# Mutating a minibinder against an archaeal NifU domain protein

The target is an archaeal NIF system FeS cluster assembly NifU C-terminal domain-containing protein.

Target sequence: MLSISPKAREMLDQFASQTEEASELCLRVEIIGRGAKGFQYDLQFIDANDAKEDDIELQIEDTQVLVAARSAQYLEGTTLDYKETLMGGGFSFDNPNPMWMDELSNAVADIIASEVNPVVASHGGHVDLIGVDSGKAIIAFGGGCQGCGMVDVTLKQGVEVMIKDSVPGISEVVDATDHAAGSNPFY

Starting minibinder: QSMAIAFMLAVYRARRAAKRGELGKLELTEDDYEVLRSVLTGANRFVLDGQQRSAVRLLRAFARSGRPKVREILREHADDYERLLAAQ

The predicted pose of the binder on its target:
């Protein structure tokens, strides 16, 4: 299932040394979304009593880990690592799983990464796949592409054509961009 | 040293105080705790996603509103994180 690297272990041990109740401590892992660079994660310390009823419990050496049930299939073979970046460093996930379990979603995601985003990046933006539902590819524009105007409309239409033409099974592309998302980090 | 651990610790300690009826010892109300939990959790998600500047911006935005103790805590976290980013 999930494993913990030696460096991540060292950092978790430092946390345990700072809390009196270390034996009650769990590390909870959840995949909360998907972005252009991979899965988006939530990582929390919680008490075992706060575990959700359907959480998957793992004991990894001296650390009790809780995995959200919906996330478990996407965490197989994943390593929780710790990488030194920007002096402070941080936890990271080395995840070998595809971001999508179905072939249609993966095909859309691949086209977005390989063909759409190189074009969109020249305009200062990026596109994320939110999901695929009944032949509808649901996408969101980010970065410089969240603006309004005639150029933005032409770019959006071009992206929609690129996806439809490249991925059999997609009949419609839906723009779900939340134009307030860049200023409201809770979404 | 790690800002992700600092955010996770702050949330964990506040949650335990809330469960024990001890938020008053931290000069926090239940509403203060909910704001701190939401903001620090969001900041940690930004850090995990490699968006360090967005984490700082989130902390600073909410350090301008809310109650004095919440503002103080969020400002301190933002100041600490900006110091780490500047030292690279």
């Amino acid at each position: 299932m999930l494993s913990i690297s030696p460096k991540a272990r060292e950092m978790l041990d430092q946390f345990a040394s700072q809390t009196e109740e270390a034996s009650e401590l769990c590390l909870r892992v959840e995949i909360i979304g998907r972005g252009a660079k991979g899965f988006q994660y939530d990582l929390q310390f919680i008490d075992a009593n706060d575990a959700k009823e359907d959480d998957i419990e793992l004991q990894i050496e001296d650390t009790q880990v809780l995995v959200a049930a919906r996330s478990a299939q996407y965490l197989e073979g994943t390593t929780l690592d710790y990488k030194e970046t920007l002096m402070g460093g941080g936890f990271s996930f080395d995840n070998p799983n595809p971001m999508w379990m179905d072939e249609l979603s993966n095909a859309v995601a691949d086209i977005i990464a390989s063909e759409v985003n190189p074009v969109v990046a020249s305009h200062g933006g990026h596109v994320d796949l939110i999901g695929v539902d009944s032949g509808k590819a649901i996408i969101a524009f980010g970065g410089g592409c969240q603006g309004c105007g005639m150029v933005d409309v032409t770019l959006k239409q071009g992206v929609e054509v690129m996806i439809k033409d490249s991925v059999p099974g997609i009949s419609e592309v839906v723009d779900a961009t939340d134009h307030a998302a860049g200023s409201n980090p809770f979404y | 040293q790690s800002m992700a651990i600092a955010f996770m610790l702050a949330v964990y300690r506040a949650r335990r105080a809330a469960k024990r009826g001890e938020l008053g010892k931290l000069e926090l109300t239940e509403d203060d705790y909910e704001v701190l939990r939401s903001v620090l959790t969001g900041a940690n998600r930004f850090v995990l996603d490699g968006q360090q500047r967005s984490a700082v911006r989130l902390l600073r935005a909410f350090a301008r509103s809310g109650r004095p103790k919440v503002r103080e805590i969020l400002r301190e976290h933002a100041d600490d994180y900006e110091r780490l980013l500047a030292a690279q």

Binder helices 1 and 3 meet a target strand spanning D42 to D47. Target F15, L43, F45 and F91 form a hydrophobic patch, bordered by acidic residues.

However plausible they seem, the structures and binding effects here are computed, not measured. Each mutant is made from and compared with the working design, the best so far. Residues belong to the binder unless marked as the target's.

## Mutant 1

What does L48R do in helix 3?

Prediction: Predicted affinity is far lower. L48 rests against target D42, L43 and F91, while the mutant has no reliable pose. A charge probably suits this largely hydrophobic spot poorly.

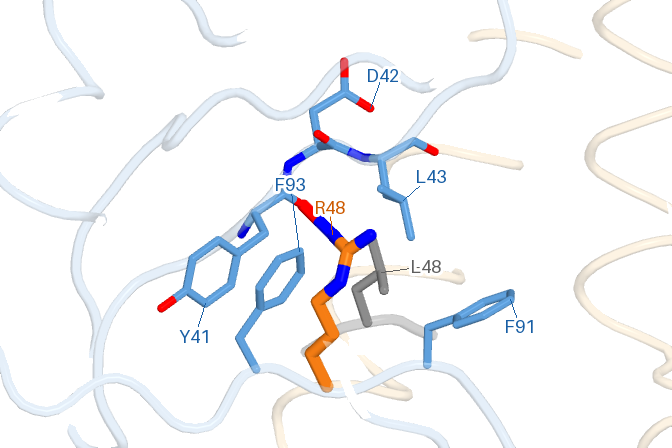
L48R beside target D42, L43 and F91, with the old side chain gray, the new orange and target residues blue. In every panel, a dashed line is a polar contact in that particular model; the text goes by what most predictions agree on, which may be fewer bonds.

## Mutant 2

How does M8L + R16L + F62M fare in helices 1 and 4?

Prediction: It comes out behind in the prediction. Originally, M8 covers target L43 to F45, R16 pairs with target D47, and F62 touches target F186. The mutant's placement is uncertain, and no single mutation can be blamed.

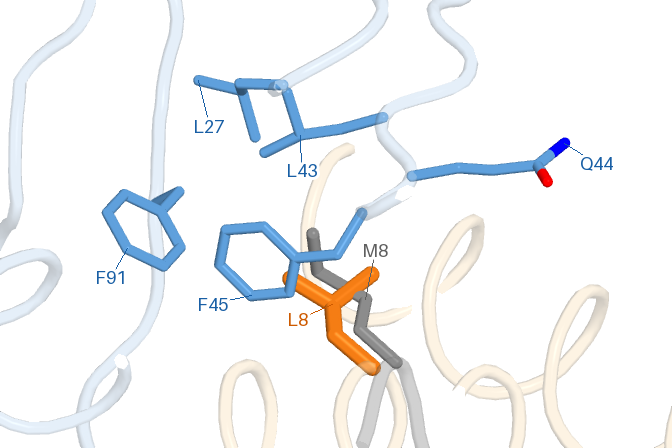
M8L with target L43, Q44 and F45.

## Mutant 3

What about M8R alone?

Prediction: The calculation strongly disfavors it and finds no dependable pose. Methionine fits against target L43 and F45, where arginine would likely bury an unpaired charge.

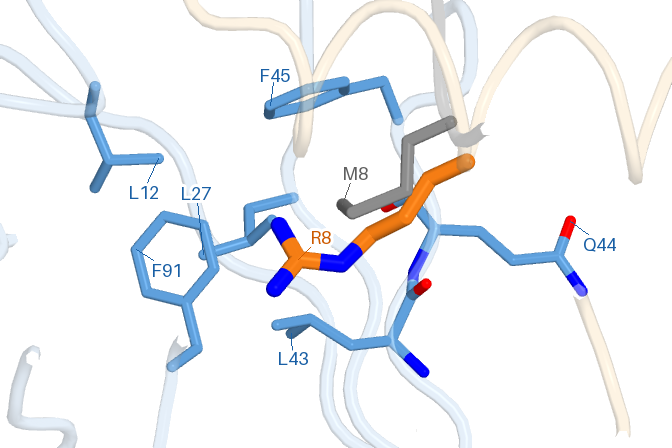
M8R, laid onto the earlier pose, near target L43, F45 and F91.

## Mutant 4

What follows from R13Q + R15L + L58V, in helices 1 and 4?

Prediction: The set is predicted to be very damaging. R13 hydrogen-bonds to the target Q18 backbone and R15 to target Q44 and F45, while L58 grazes target F186. Leucine cannot make R15's bonds, but without a trustworthy pose the cause stays open.

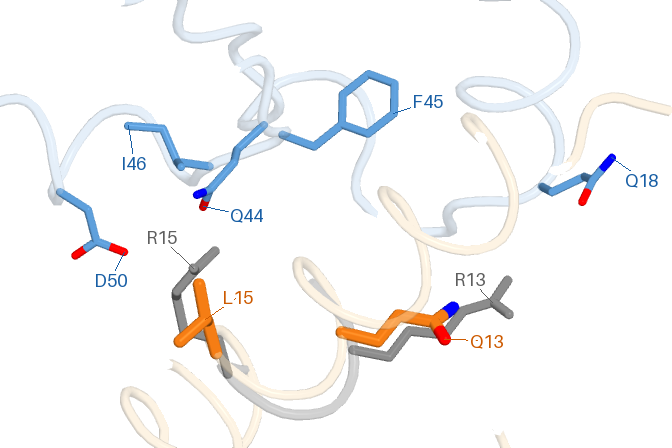
R13Q + R15L with target Q18, Q44 and F45.

## Mutant 5

How does R15Y compare?

Prediction: It is predicted to be tolerated, finishing about level, and is not adopted. Tyrosine trades bonds to target Q44 and F45 for contact with target I46 and hydrogen bonds to target D50 and the D47 backbone. The exchange appears roughly even.

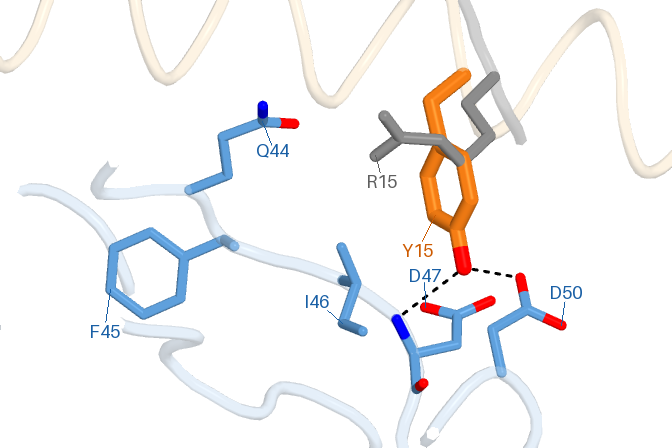
R15Y among target Q44, I46, D47 and D50.

## Mutant 6

What is the effect of D49A in helix 3?

Prediction: Predicted affinity is higher, and D49A enters the working design. Aspartate only brushes target Q40, and alanine has no lasting contact, but Q52 and L85 now reach target M87. Removing a negative charge near an acidic surface may help.

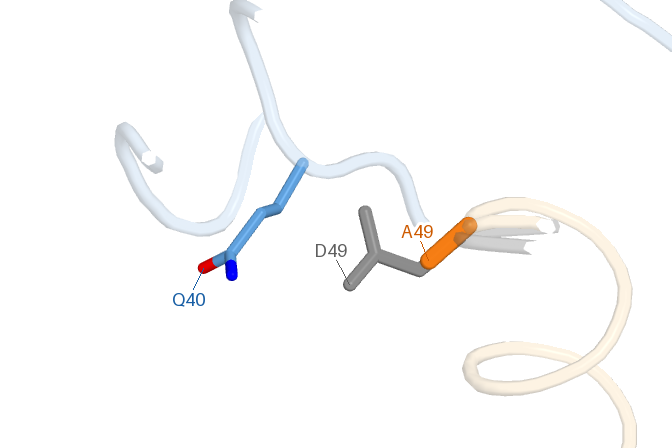
D49A beside target Q40.

## Mutant 7

Where does R16A + L58Y + A61F land?

Prediction: It falls far behind in the prediction, with no settled pose. Alanine cannot keep R16's salt bridges to target E24 and D47. Positions 58 and 61 lack steady target contacts, though bulky rings there might disturb helix 4.

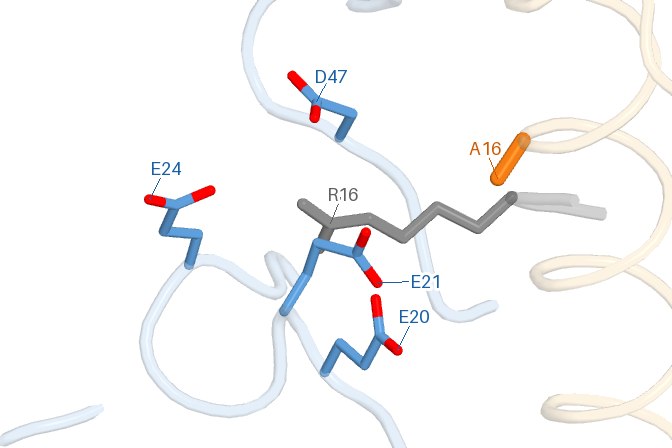
R16A with target E21, E24 and D47.

## Mutant 8

What does L9F + R45A + F46Y do across helices 1 and 3?

Prediction: Predicted affinity is much lower. L9 contacts target F15, R45 lies against target I32 and pairs with target D42, and F46 has no steady partner. Losing the salt bridge or crowding target F15 could matter, but the mutant cannot be placed reliably.

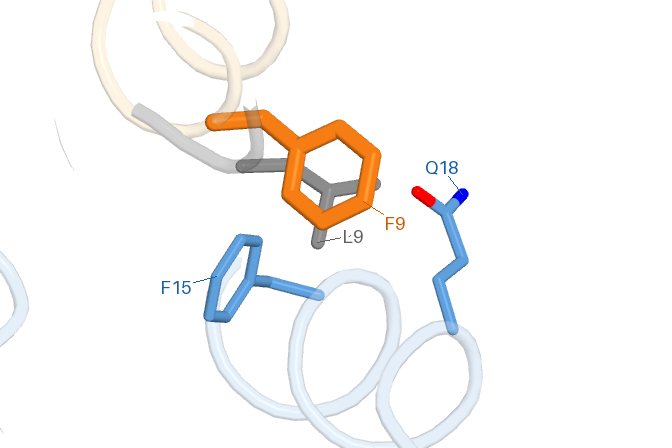
L9F near target F15 and Q18.

## Mutant 9

How does Y12Q fare in helix 1?

Prediction: The calculation disfavors it. Glutamine keeps the hydrogen bond to target D47 and contact with target L25 and F45, but loses target F15, T19 and I46. The ring's broad surface evidently offers more than the hydrogen bond alone.

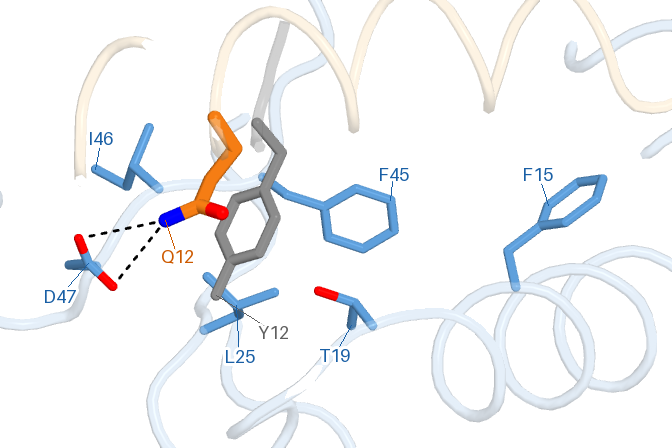
Y12Q amid target F15, L25, F45 and D47.

## Mutant 10

What happens with R15N + R16N + Q88M?

Prediction: Predicted affinity is lower. The asparagines, probably too short, lose the hydrogen bond to target Q44 and the salt bridges to target E24 and D47. At the binder's tail, M88 keeps target M87 but loses target L86. These losses cannot be weighed separately.

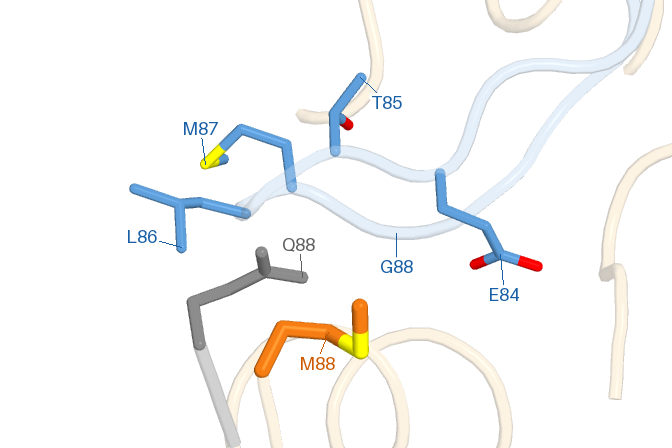
Q88M beside target L86 and M87.

## Mutant 11

What comes of Y12G + R15Y + F62V?

Prediction: The combination is predicted to be severely damaging, leaving no credible pose. R15Y alone was tolerated earlier and F62 has no steady target contact, so suspicion falls on glycine, which removes the Y12 ring and may weaken helix 1.

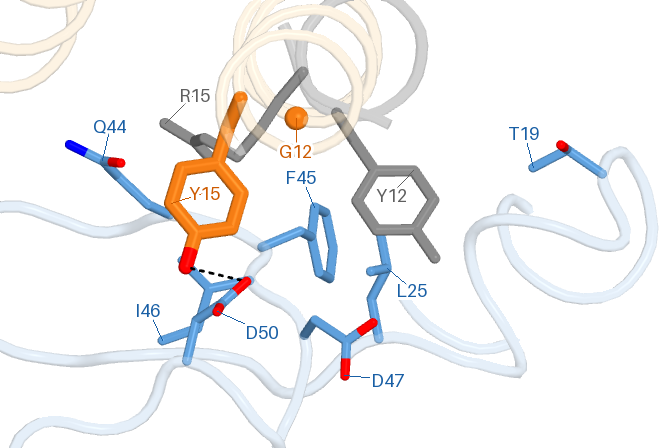
Y12G + R15Y with target L25, Q44, F45 and D47.

## Mutant 12

How does I5V + R45Q + L48S compare, in helices 1 and 3?

Prediction: It comes out behind in the prediction, in a shifted pose. V5 loses target F91, and Q45 loses the salt bridge to target D42. S48 hydrogen-bonds to the target Y41 backbone but gives up target L43 and F91. Together, the smaller side chains seem to cover the site less well.

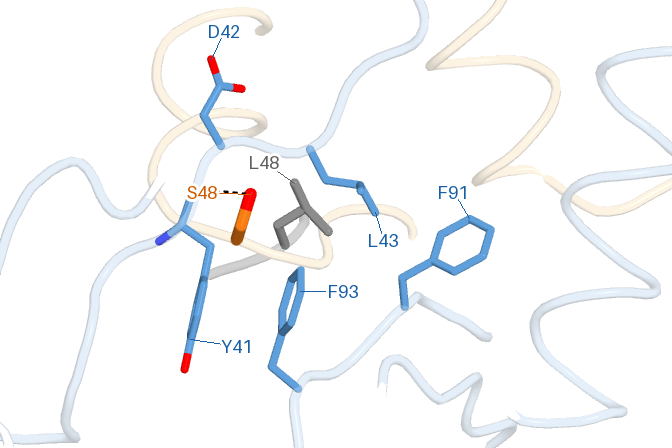
L48S near target Y41, L43 and F91.

## Mutant 13

What about R15W + K19H + L58I?

Prediction: It is heavily disfavored by the calculation, with no convincing pose. In helix 1, R15 bonds to target Q44 and K19 pairs with target D50; L58 has no steady partner. Tryptophan may be too bulky, and mostly neutral histidine may replace lysine poorly.

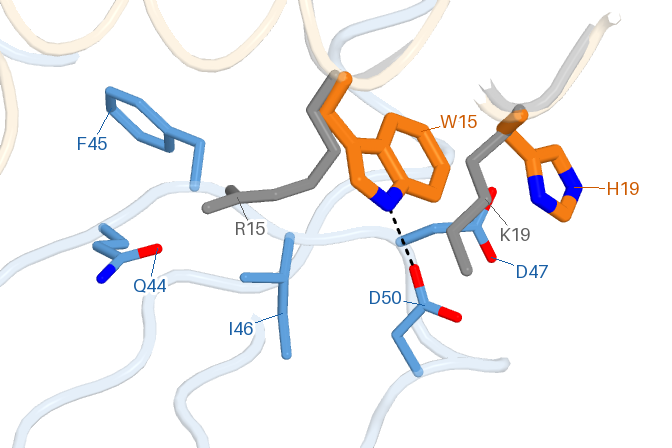
R15W + K19H with target Q44, D47 and D50.

## Mutant 14

What does Q52I + S54V + L84A do in helices 4 and 5?

Prediction: It comes out ahead in the prediction and becomes the working design. Positions 52 and 84 release target M87 and G88, while V54 skims target D42 and Q44. The pose shifts, bringing R13 to target E21 and L48 to target F93. These mixed changes do not clearly explain the gain.

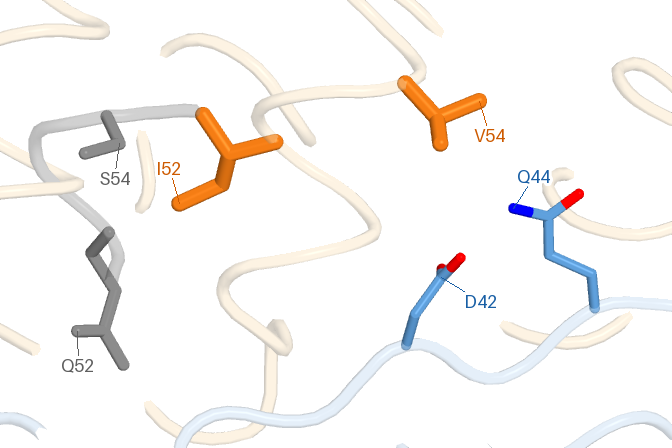
Q52I + S54V near target D42 and Q44, with the old binder laid onto the new pose.

## Mutant 15

How does Y12I + R15N + K19H fare along helix 1?

Prediction: Predicted affinity is far lower, and the pose is unresolved. The original residues bond to target D47, Q44 and D50 respectively. Removing a ring and two positive charges together probably undermines this face of the helix.

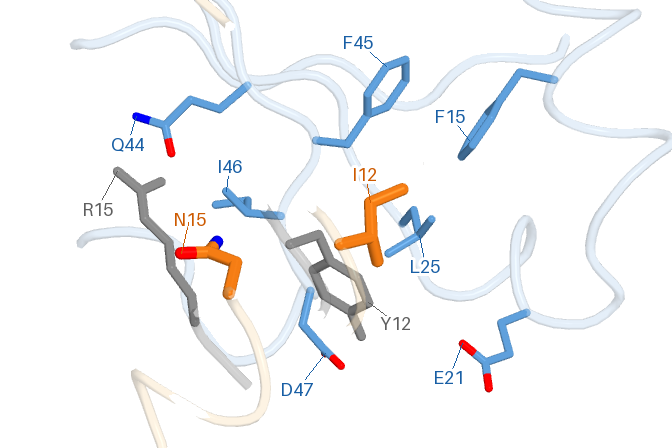
Y12I + R15N with target L25, Q44, F45 and D47.

## Mutant 16

What is the effect of V56I in helix 4?

Prediction: It is predicted to be damaging. Neither side chain holds a target contact, so there is no direct explanation. The pose shifts, separating A4 from target F91 and L48 from target F93, perhaps through altered packing within the binder.

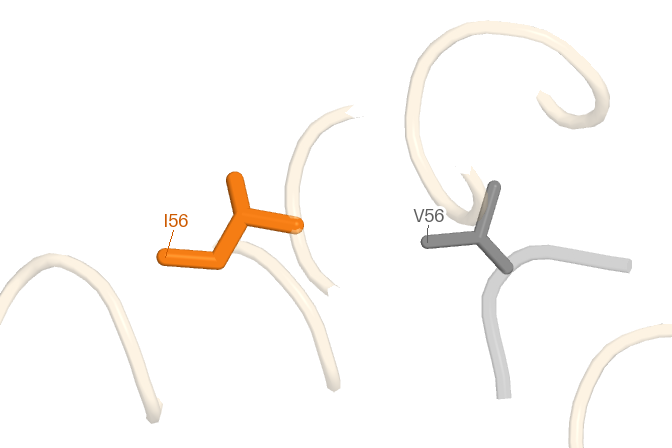
V56I, with the old binder laid onto the new pose and no target residue close enough to draw.

## Mutant 17

What follows from L9I + A61E + A84L, in helices 1, 4 and 5?

Prediction: The calculation favors it, and all three enter the working design. I9 keeps target F15 and adds target F45, the restored L84 meets target G88, and E61 has no steady contact. The pose shifts, and R16 bonds to the backbone of target E20 and E21. Better hydrophobic fit may contribute, though no mutation is isolated.

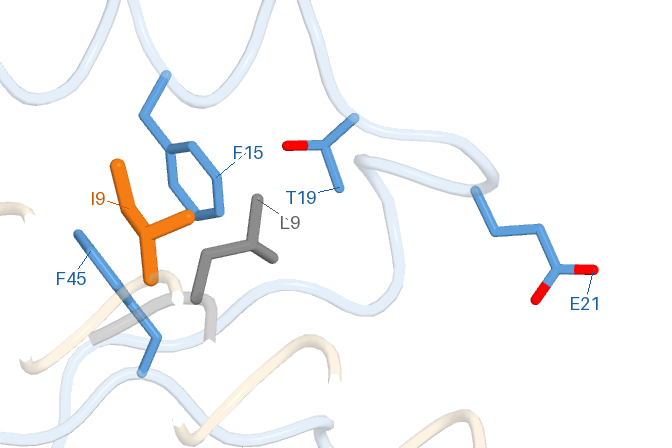
L9I beside target F15 and F45.

## Mutant 18

Where does R16Y + K19R + R45Y land?

Prediction: It finishes far behind in the prediction, without a reliable pose. The original residues form salt bridges with target D47, D50 and D42 respectively. K19R preserves charge, so the neutral tyrosines are the likelier cause.

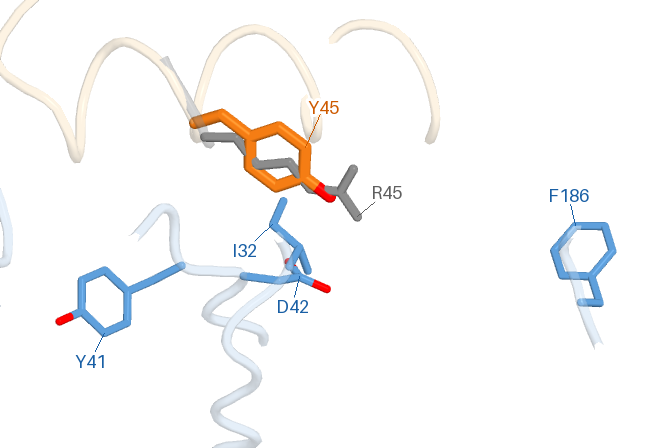
R45Y near target I32 and D42.

## What this target wants

The best design is mutant 17, which differs from the start by L9I + D49A + Q52I + S54V + A61E. Its predicted affinity is far higher, and its interface is modelled confidently.

Final sequence: QSMAIAFMIAVYRARRAAKRGELGKLELTEDDYEVLRSVLTGANRFVLAGQIRVAVRLLREFARSGRPKVREILREHADDYERLLAAQ

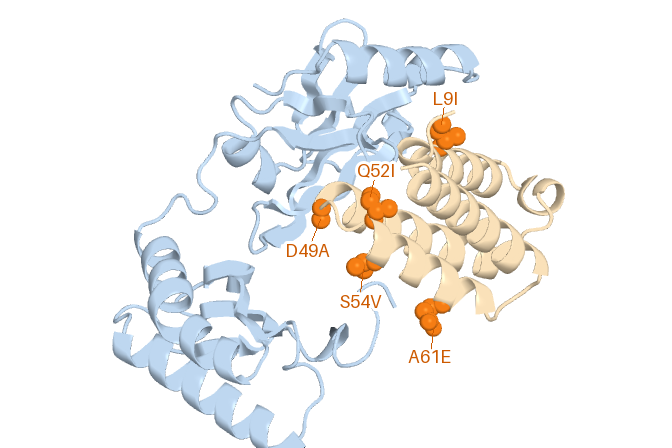
The final complex, with the target pale blue, the binder pale orange and side chains that differ from the start as orange spheres.

The predictions favor a hydrophobic center: I5, M8, I9 and L48 over the patch around target F15, F45 and F91. Tyrosine at 12 adds broad packing and a hydrogen bond to target D47. Single mutations support the choices at 8, 12 and 48 most directly.

Around that center, they favor long, positive side chains at 16, 19 and 45, facing target D47, D50 and D42, though this evidence comes from combined mutations. Position 15 accepts arginine or tyrosine, and 49 does better with alanine than aspartate. I52, L84, L85 and Q88 cover the target loop around M87.

They argue against arginine at 8 or 48, losing the ring at 12, and stripping the positive rim. Even a small change without target contact, such as V56I, can lower predicted affinity.